The target is a type II toxin-antitoxin system mRNA interferase toxin of the RelE/StbE family, from Eggerthellaceae.

Target sequence: MEPLPSFVRDVKRLLKRHADIAKLNTVVNLIAENTTASTKTLEQRHNMHVLKGPWKGHRECHVCNAGDWLLIWVVDHGVAYLERTGSHDELFR

Starting minibinder: SKEKDRILRKIFRLARERAKGFSQMPTLEVQVALVDFIEAGDEDKEKEFEKAKKKHKKSDPKLMKLYEQAVKDYKKEVKKRKKAQ

Computed backbone of the complex, before any changes:
């Protein structure tokens, strides 16, 4: 797994807003584990799915059930690249 | 700053290649401090990066040395480009 600079800049913004970074770390760890069980948890608890349109082939999940907090990543040649995290408006404007 | 993104991507890739899993990657707070340092390039942000490394002891010391070496390489590259202008 490899974070992109764009993801880290989004995390900086979230830290300034006092977001619960522990919840983000939980989801990032599930992506990094990349097991059948961790993928199932992402699907069942975090609404993971594959995006369409401009983000076709990229993956999205919800960091928590309450609020508007997404994580977007792509898997390329066996590496998960963390791309963006934040609200729908921040990511999809 | 495409150049700063390229440097950061190189650092993150080298860290990934050395890590045996995400638990050995630097914490998100350390990664944020690194990005701040590379983007601003000033001594105050370097001090904040050093403080973040000490505060977040969960990071693998060998991976921290990779970040330190990449920062040194970045500083050398910036210096060379100024001379070439």
């Amino acid at each position: 797994m490899e974070p992109l600079p764009s993801f880290v800049r989004d995390v900086k913004r979230l830290l300034k807003r006092h977001a619960d970074i522990a919840k983000l770390n939980t989801v990032v760890n599930l992506i990094a584990e990349n097991t059948t069980a961790s993928t199932k948890t992402l699907e069942q608890r975090h609404n993971m799915h594959v995006l369409k349109g401009p983000w076709k082939g990229h993956r999205e999940c919800h960091v928590c059930n309450a609020g508007d907090w997404l994580l977007i990543w792509v898997v390329d040649h066996g590496v998960a690249y963390l791309e963006r995290t934040g609200s729908h408006d921040e990511l999809f404007r | 700053s495409k150049e700063k993104d390229r440097i950061l991507r190189k650092i993150f890739r080298l860290a990934r290649e050395r890590a045996k899993g995400f638990s050995q990657m630097p914490t998100l707070e350390v990664q944020v401090a690194l990005v701040d340092f590379i983007e601003a390039g000033d001594e105050d942000k370097e001090k904040e990066f050093e403080k973040a490394k000490k505060k977040h002891k969960k990071s693998d010391p060998k991976l921290m040395k990779l970040y330190e070496q990449a920062v040194k390489d970045y500083k050398k590259e910036v210096k060379k480009r100024k001379k070439a202008q």

All structures, and all judgments of how a swap affects binding, are computed rather than measured.

The first variant puts asparagine in place of Gln24, alanine in place of Pro26, aspartate in place of Glu39 and alanine in place of Lys54 in the binder. Predicted affinity is higher, and this becomes the parent sequence for further swaps. On helix 2, the shorter Asp39 keeps the salt bridge to target Arg9, and Asn24 now grazes target Asn25. Neither alanine makes a steady target contact. Elsewhere, binder Met25 gains packing against target Asn25, and binder Val35 against target Arg9. This variant alone cannot show which swap helps.

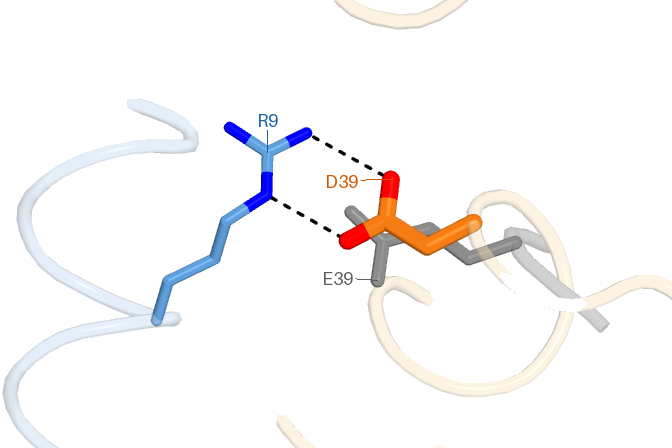
Aspartate in place of Glu39 beside target Arg9, with the old side chain gray, the new one orange and the target residue blue. Here and below, any dashes link polar atoms that lie close in one sampled model; the text counts only contacts that most of the models share.

Serine in place of Asp36, on helix 2, is predicted to diminish binding sharply, and the parent sequence stays. Asp36 lies against target Lys12 and forms a salt bridge with it. Serine is short and neutral, so losing that charge pair probably explains why the variant has no reliable binding pose.

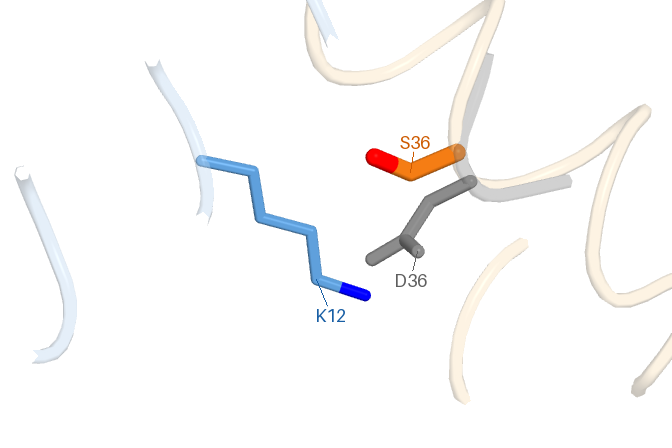
Serine in place of Asp36 near target Lys12, overlaid on the parent's pose.

With alanine in place of Lys79, predicted affinity is essentially unchanged, and the swap is not kept. Neither side chain at this helix 4 position has a lasting contact with the target, which fits the neutral result.

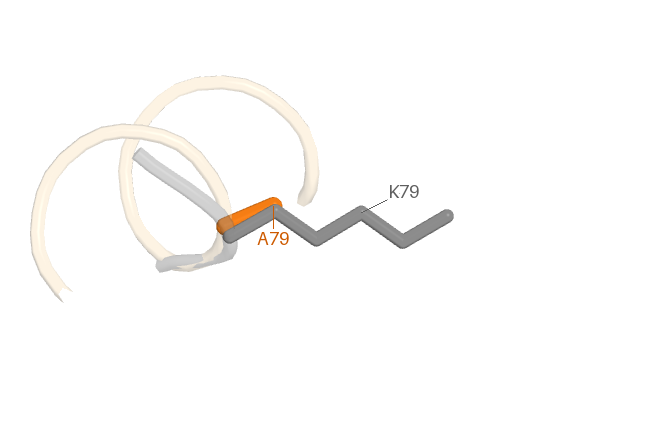
Alanine in place of Lys79, with the old binder overlaid on the new pose and no target residue close enough to draw.

Valine in place of Arg16, on helix 1, gives much lower predicted affinity and is dropped. The arginine reaches target Met1, Glu2 and Val79 and pairs with the charge of Glu2, whereas valine touches only Met1. Binder Phe22 also trades target Ala32 for Pro3, and binder Met25 leaves target Asn25. The position appears to need reach, positive charge or both.

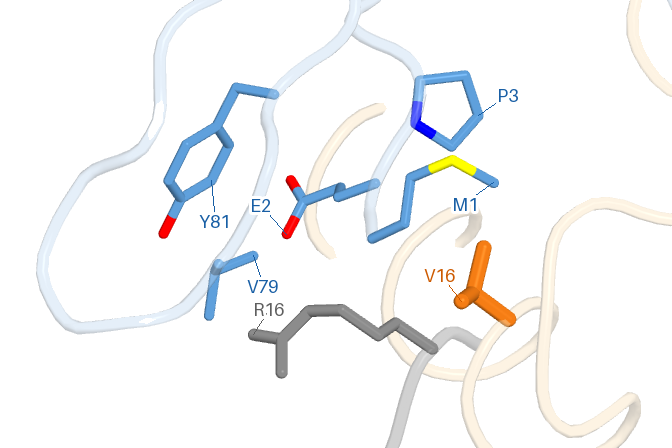
Valine in place of Arg16, with target Met1, Glu2, Pro3, Val79 and Tyr81.

The next variant combines glutamine in place of Asp5, leucine in place of binder Arg9, isoleucine in place of Phe22 and isoleucine in place of Gln31. Predicted affinity is far lower, so none is kept. In the parent sequence, Asp5 forms a salt bridge with target Arg9, while the binder's own Arg9 rests on target Leu4 and Pro5. Loop residue Phe22 covers target Met1, Val28, Asn29 and Ala32, and binder Gln31 meets target Val8. The variant cannot be placed with confidence, and no single swap can be blamed.

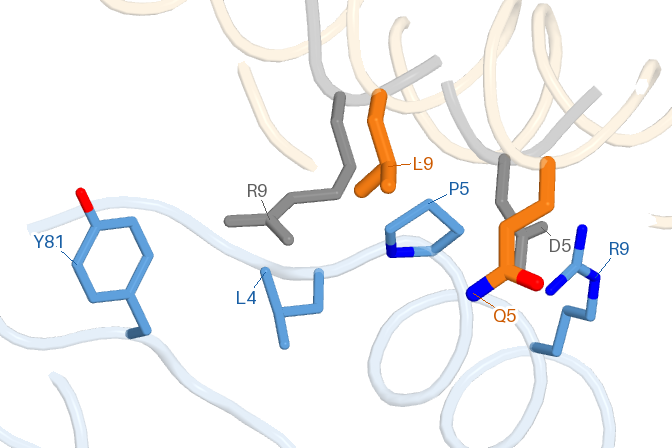
Leucine in place of binder Arg9 and glutamine in place of Asp5, overlaid on the parent's pose near target Leu4, Pro5, Arg9 and Tyr81.

Phenylalanine in place of Gln31, on helix 2, is predicted to diminish binding greatly and is discarded. Glutamine sits against target Val8, a neighbor that might seem to welcome a hydrophobic ring. Yet no dependable complex emerges, suggesting that the rigid ring fits poorly where the slimmer, flexible amide lies.

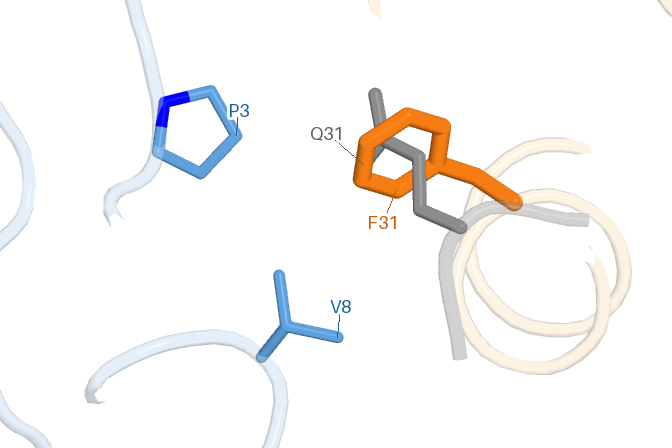
Phenylalanine in place of Gln31, with target Pro3 and Val8.

Alanine in place of Leu8, tryptophan in place of Arg13, alanine in place of Arg16 and methionine in place of Val35 are tried together. Predicted affinity is much lower, and the parent sequence stands. Binder Leu8 normally rests on target Pro5, Arg13 brushes target Glu2, and Val35 lies against target Val8 and Arg9. The variant's pose is uncertain. Given the earlier valine result, losing Arg16 could be enough, though the other swaps may contribute.

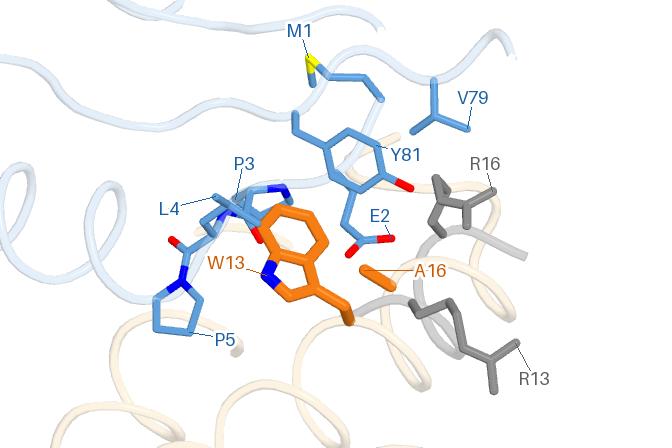
Tryptophan in place of Arg13 and alanine in place of Arg16, overlaid on the parent's pose near target Met1 through Pro5, Val79 and Tyr81.

Another variant carries glutamate in place of Leu8, asparagine in place of Phe22, glutamine in place of Val35 and tyrosine in place of Lys45. The set is predicted to diminish binding severely and is not adopted. Removing Lys45 from helix 3 might relieve repulsion from target Lys12, but the other swaps turn hydrophobic contact residues polar. Such groups are costly to bury without partners, which may be why no convincing pose is found.

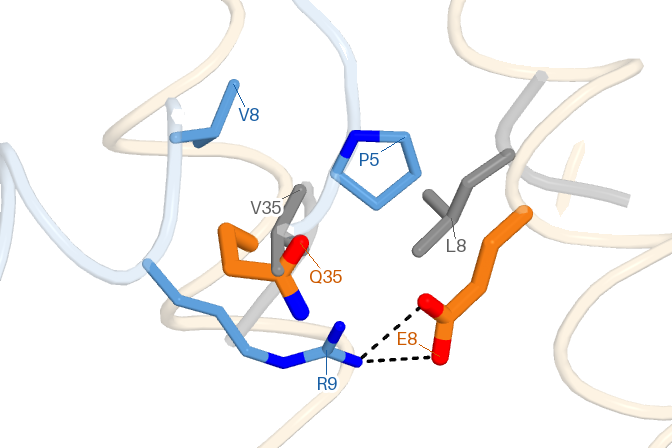
Glutamine in place of Val35 and glutamate in place of Leu8, with target Pro5, Val8 and Arg9.

With glutamate in place of Phe12, valine in place of Arg13, glycine in place of Val35 and glutamate in place of Asp36, predicted affinity is far lower, and the parent sequence is retained. Phe12, on helix 1, covers target Pro3, Pro5 and Val8, a nonpolar patch likely to suit a carboxylate badly. Glycine removes a packing side chain and tends to loosen helices, while Glu36 keeps the charge but lengthens its reach. The arrangement of the complex is unresolved, and these effects cannot be separated.

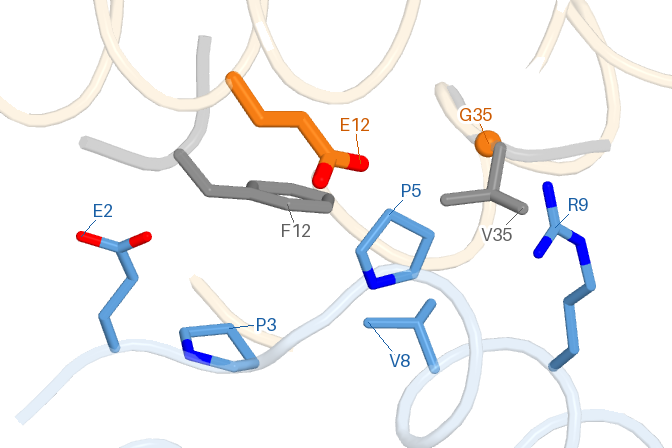
Glutamate in place of Phe12 and glycine in place of Val35, overlaid on the parent's pose near target Glu2, Pro3, Pro5, Val8 and Arg9.

Isoleucine in place of Phe12, on its own, is predicted to diminish binding markedly and is set aside. It still touches target Pro3 and Pro5 but misses Val8. Although binder Arg13 gains packing on target Glu2, binder Asp5, Arg16 and Phe22 lose target Pro5, Val79 and Ala32, respectively. Hydrophobicity alone seems insufficient here, and the broad, flat ring probably matters.

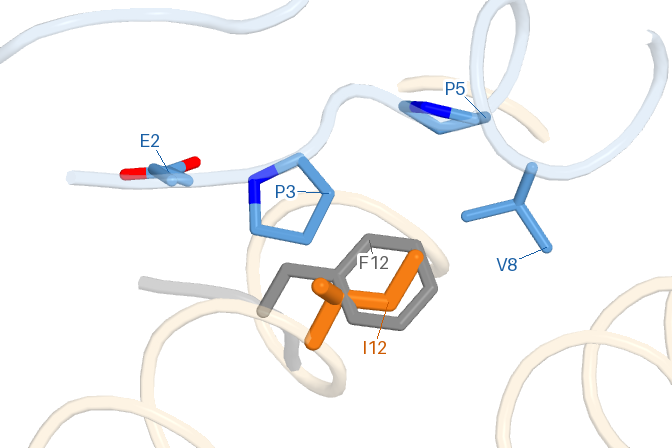
Isoleucine in place of Phe12, with target Glu2, Pro3, Pro5 and Val8.

Glutamate in place of Asp39 restores the starting residue. Predicted affinity is lower, so aspartate stays. Both acids form the salt bridge with target Arg9, but with glutamate, binder Val35 loses its packing on that arginine and binder Phe12 loses target Pro5. The shorter acid may let its neighbors sit closer, and it likely supplies some of the first variant's gain.

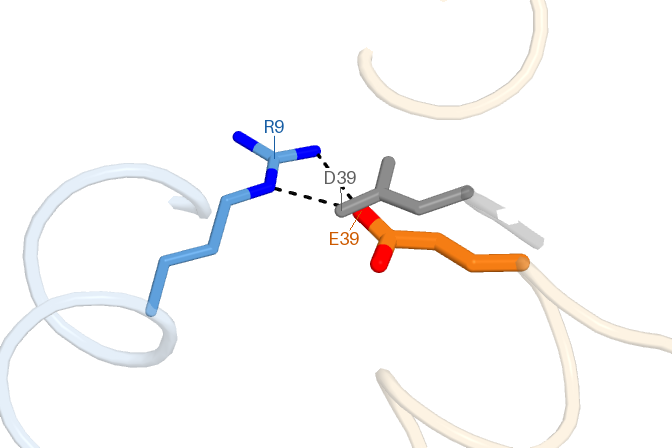
Glutamate in place of Asp39, beside target Arg9.

For arginine in place of Phe12, predicted affinity is much lower, and the swap is rejected. No trustworthy pose remains. A flexible, charged side chain is presumably a poor substitute for the ring over target Pro3, Pro5 and Val8, even with target Glu2 nearby.

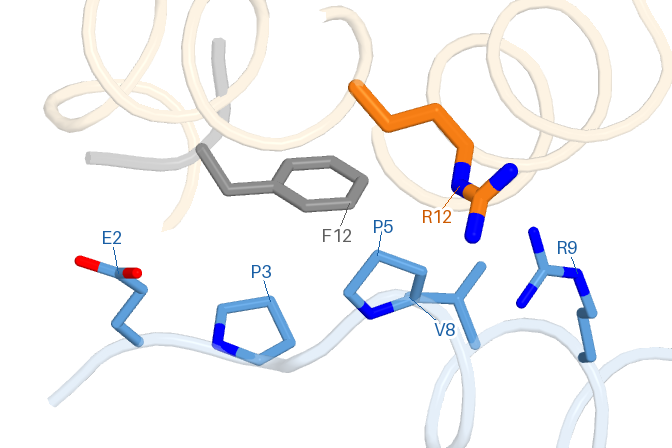
Arginine in place of Phe12, overlaid on the parent's pose near target Glu2, Pro3, Pro5, Val8 and Arg9.

Valine in place of Ser23 comes with arginine in place of Gln31, glutamate in place of Val35 and valine in place of Asp39. Together they are predicted to diminish binding steeply, and none carries forward. Ser23, in the binder's loop, only skims target Asn25. The other swaps bring charges next to target Val8 and remove an acid that pairs with target Arg9. Either could hurt, but the modelled complex is too uncertain to tell.

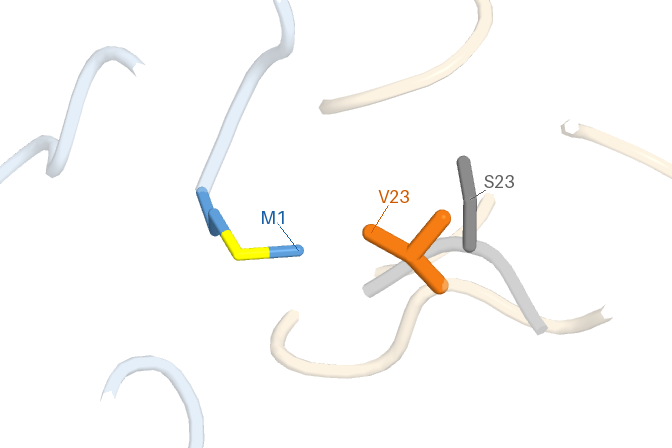
Valine in place of Ser23, overlaid on the parent's pose near target Met1.

A variant with lysine in place of Arg13, isoleucine in place of Phe22, leucine in place of Ser23 and tryptophan in place of Asp39 has far lower predicted affinity and is not kept. It finds no well-defined position on the target. Lysine preserves the charge near target Glu2, so likelier causes include the loss of the loop's aromatic ring and of the acid facing target Arg9, though neither is tested alone.

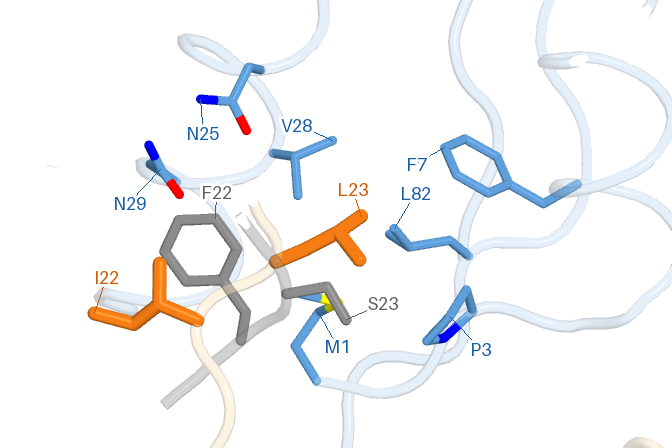
Leucine in place of Ser23 and isoleucine in place of Phe22, with target residues including Met1, Asn25, Val28 and Asn29.

Isoleucine in place of Ala15, on helix 1, is predicted to boost binding and joins the parent sequence. Neither residue steadily touches the target, and binder Phe12 and Met25 lose their packing on target Pro5 and Asn25, respectively. The contacts do not explain the gain, although better packing within the binder is one possibility.

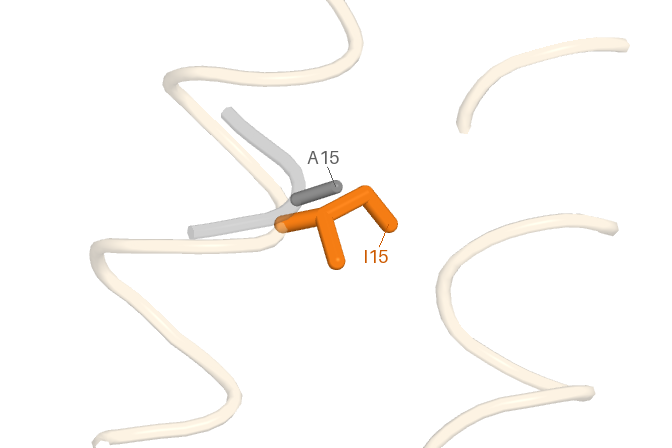
Isoleucine in place of Ala15, with no target residue close enough to draw.

Tyrosine in place of Val35, on helix 2, leaves predicted affinity about the same, and valine is retained. The ring lies against target Val8 and Arg9, as valine does. Binder Leu28 gains target Leu24 and Asn25, and binder Gln31 gains target Pro3. In exchange, binder Arg16 and Val32 lose packing on target Glu2 and Val8, respectively, and binder Asp39 loses its salt bridge. The site seems to accept bulk, with gains and losses roughly cancelling.

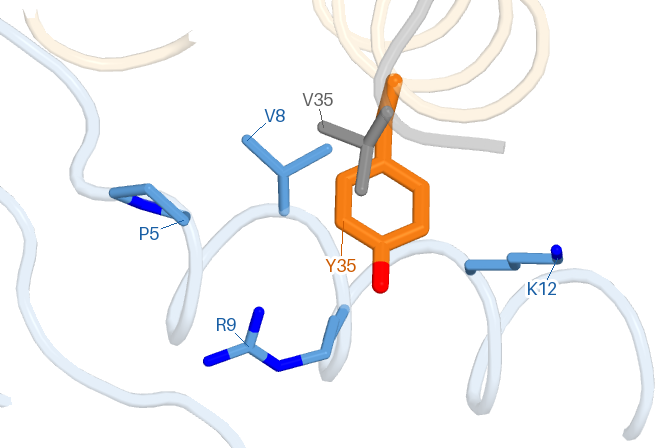
Tyrosine in place of Val35, with target Pro5, Val8, Arg9 and Lys12.

With leucine in place of Glu29, on helix 2, predicted affinity is higher, and the swap is kept. Glutamate has no steady target contact, whereas leucine lightly touches target Leu15, and the binder shifts on the target. Binder Arg13 now packs against target Glu2 and forms a salt bridge with it, and binder Phe12 regains target Pro5 while leaving Pro3. Binder Arg16 loses target Val79, and binder Val35 loses target Arg9. The benefit may owe more to this repositioning than to leucine's own faint contact.

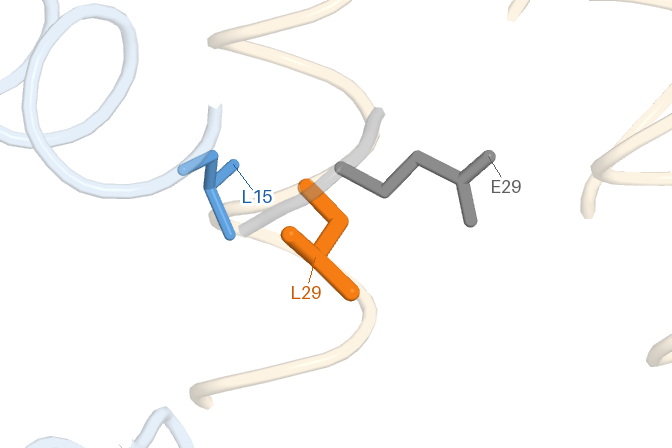
Leucine in place of Glu29, beside target Leu15.

This variant is the best overall, with predicted affinity far higher than the starting design's and a confidently modelled interface. It carries Ile15, Asn24, Ala26, Leu29, Asp39 and Ala54.

Final sequence: SKEKDRILRKIFRLIRERAKGFSNMATLLVQVALVDFIDAGDEDKEKEFEKAKAKHKKSDPKLMKLYEQAVKDYKKEVKKRKKAQ

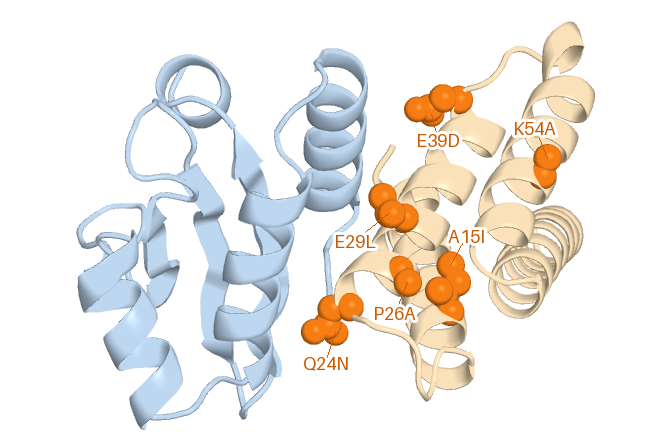
The final complex, with the target pale blue, the binder pale orange and side chains that differ from the start as orange spheres.

The predictions favor a binder that covers the target's nonpolar N-terminal surface with two helices and matches the charges around it. On helix 1, that means aromatic Phe12 over target Pro5 and Val8, supported by Leu8 and binder Arg9 against target Pro5. On helix 2, slim Gln31 and hydrophobic Val32 meet target Val8. In the final model, binder Met25 also covers target Ile21, Leu24 and Asn25, binder Leu28 covers target Pro3, Phe7 and Val11, and binder Asn24 hydrogen-bonds to target Asn29, though no swap isolates these contacts.

Around this core, the predictions favor long, positive side chains at binder positions 13 and 16 for target Glu2, with Arg16 also hydrogen-bonding to the backbone of target Met1. Acids suit position 5, facing target Arg9, and positions 36 and 39, which both pair with target Lys12 in the final pose. Aspartate is preferred to glutamate at 39, at least while it faces target Arg9. Isoleucine at 15 and leucine at 29 help despite little or no direct contact, and position 35 accepts valine or tyrosine. The changes to avoid are replacing the ring of Phe12 with a branched or charged side chain, trading Arg16 or Asp36 for a small neutral residue, and putting a bulky ring at position 31.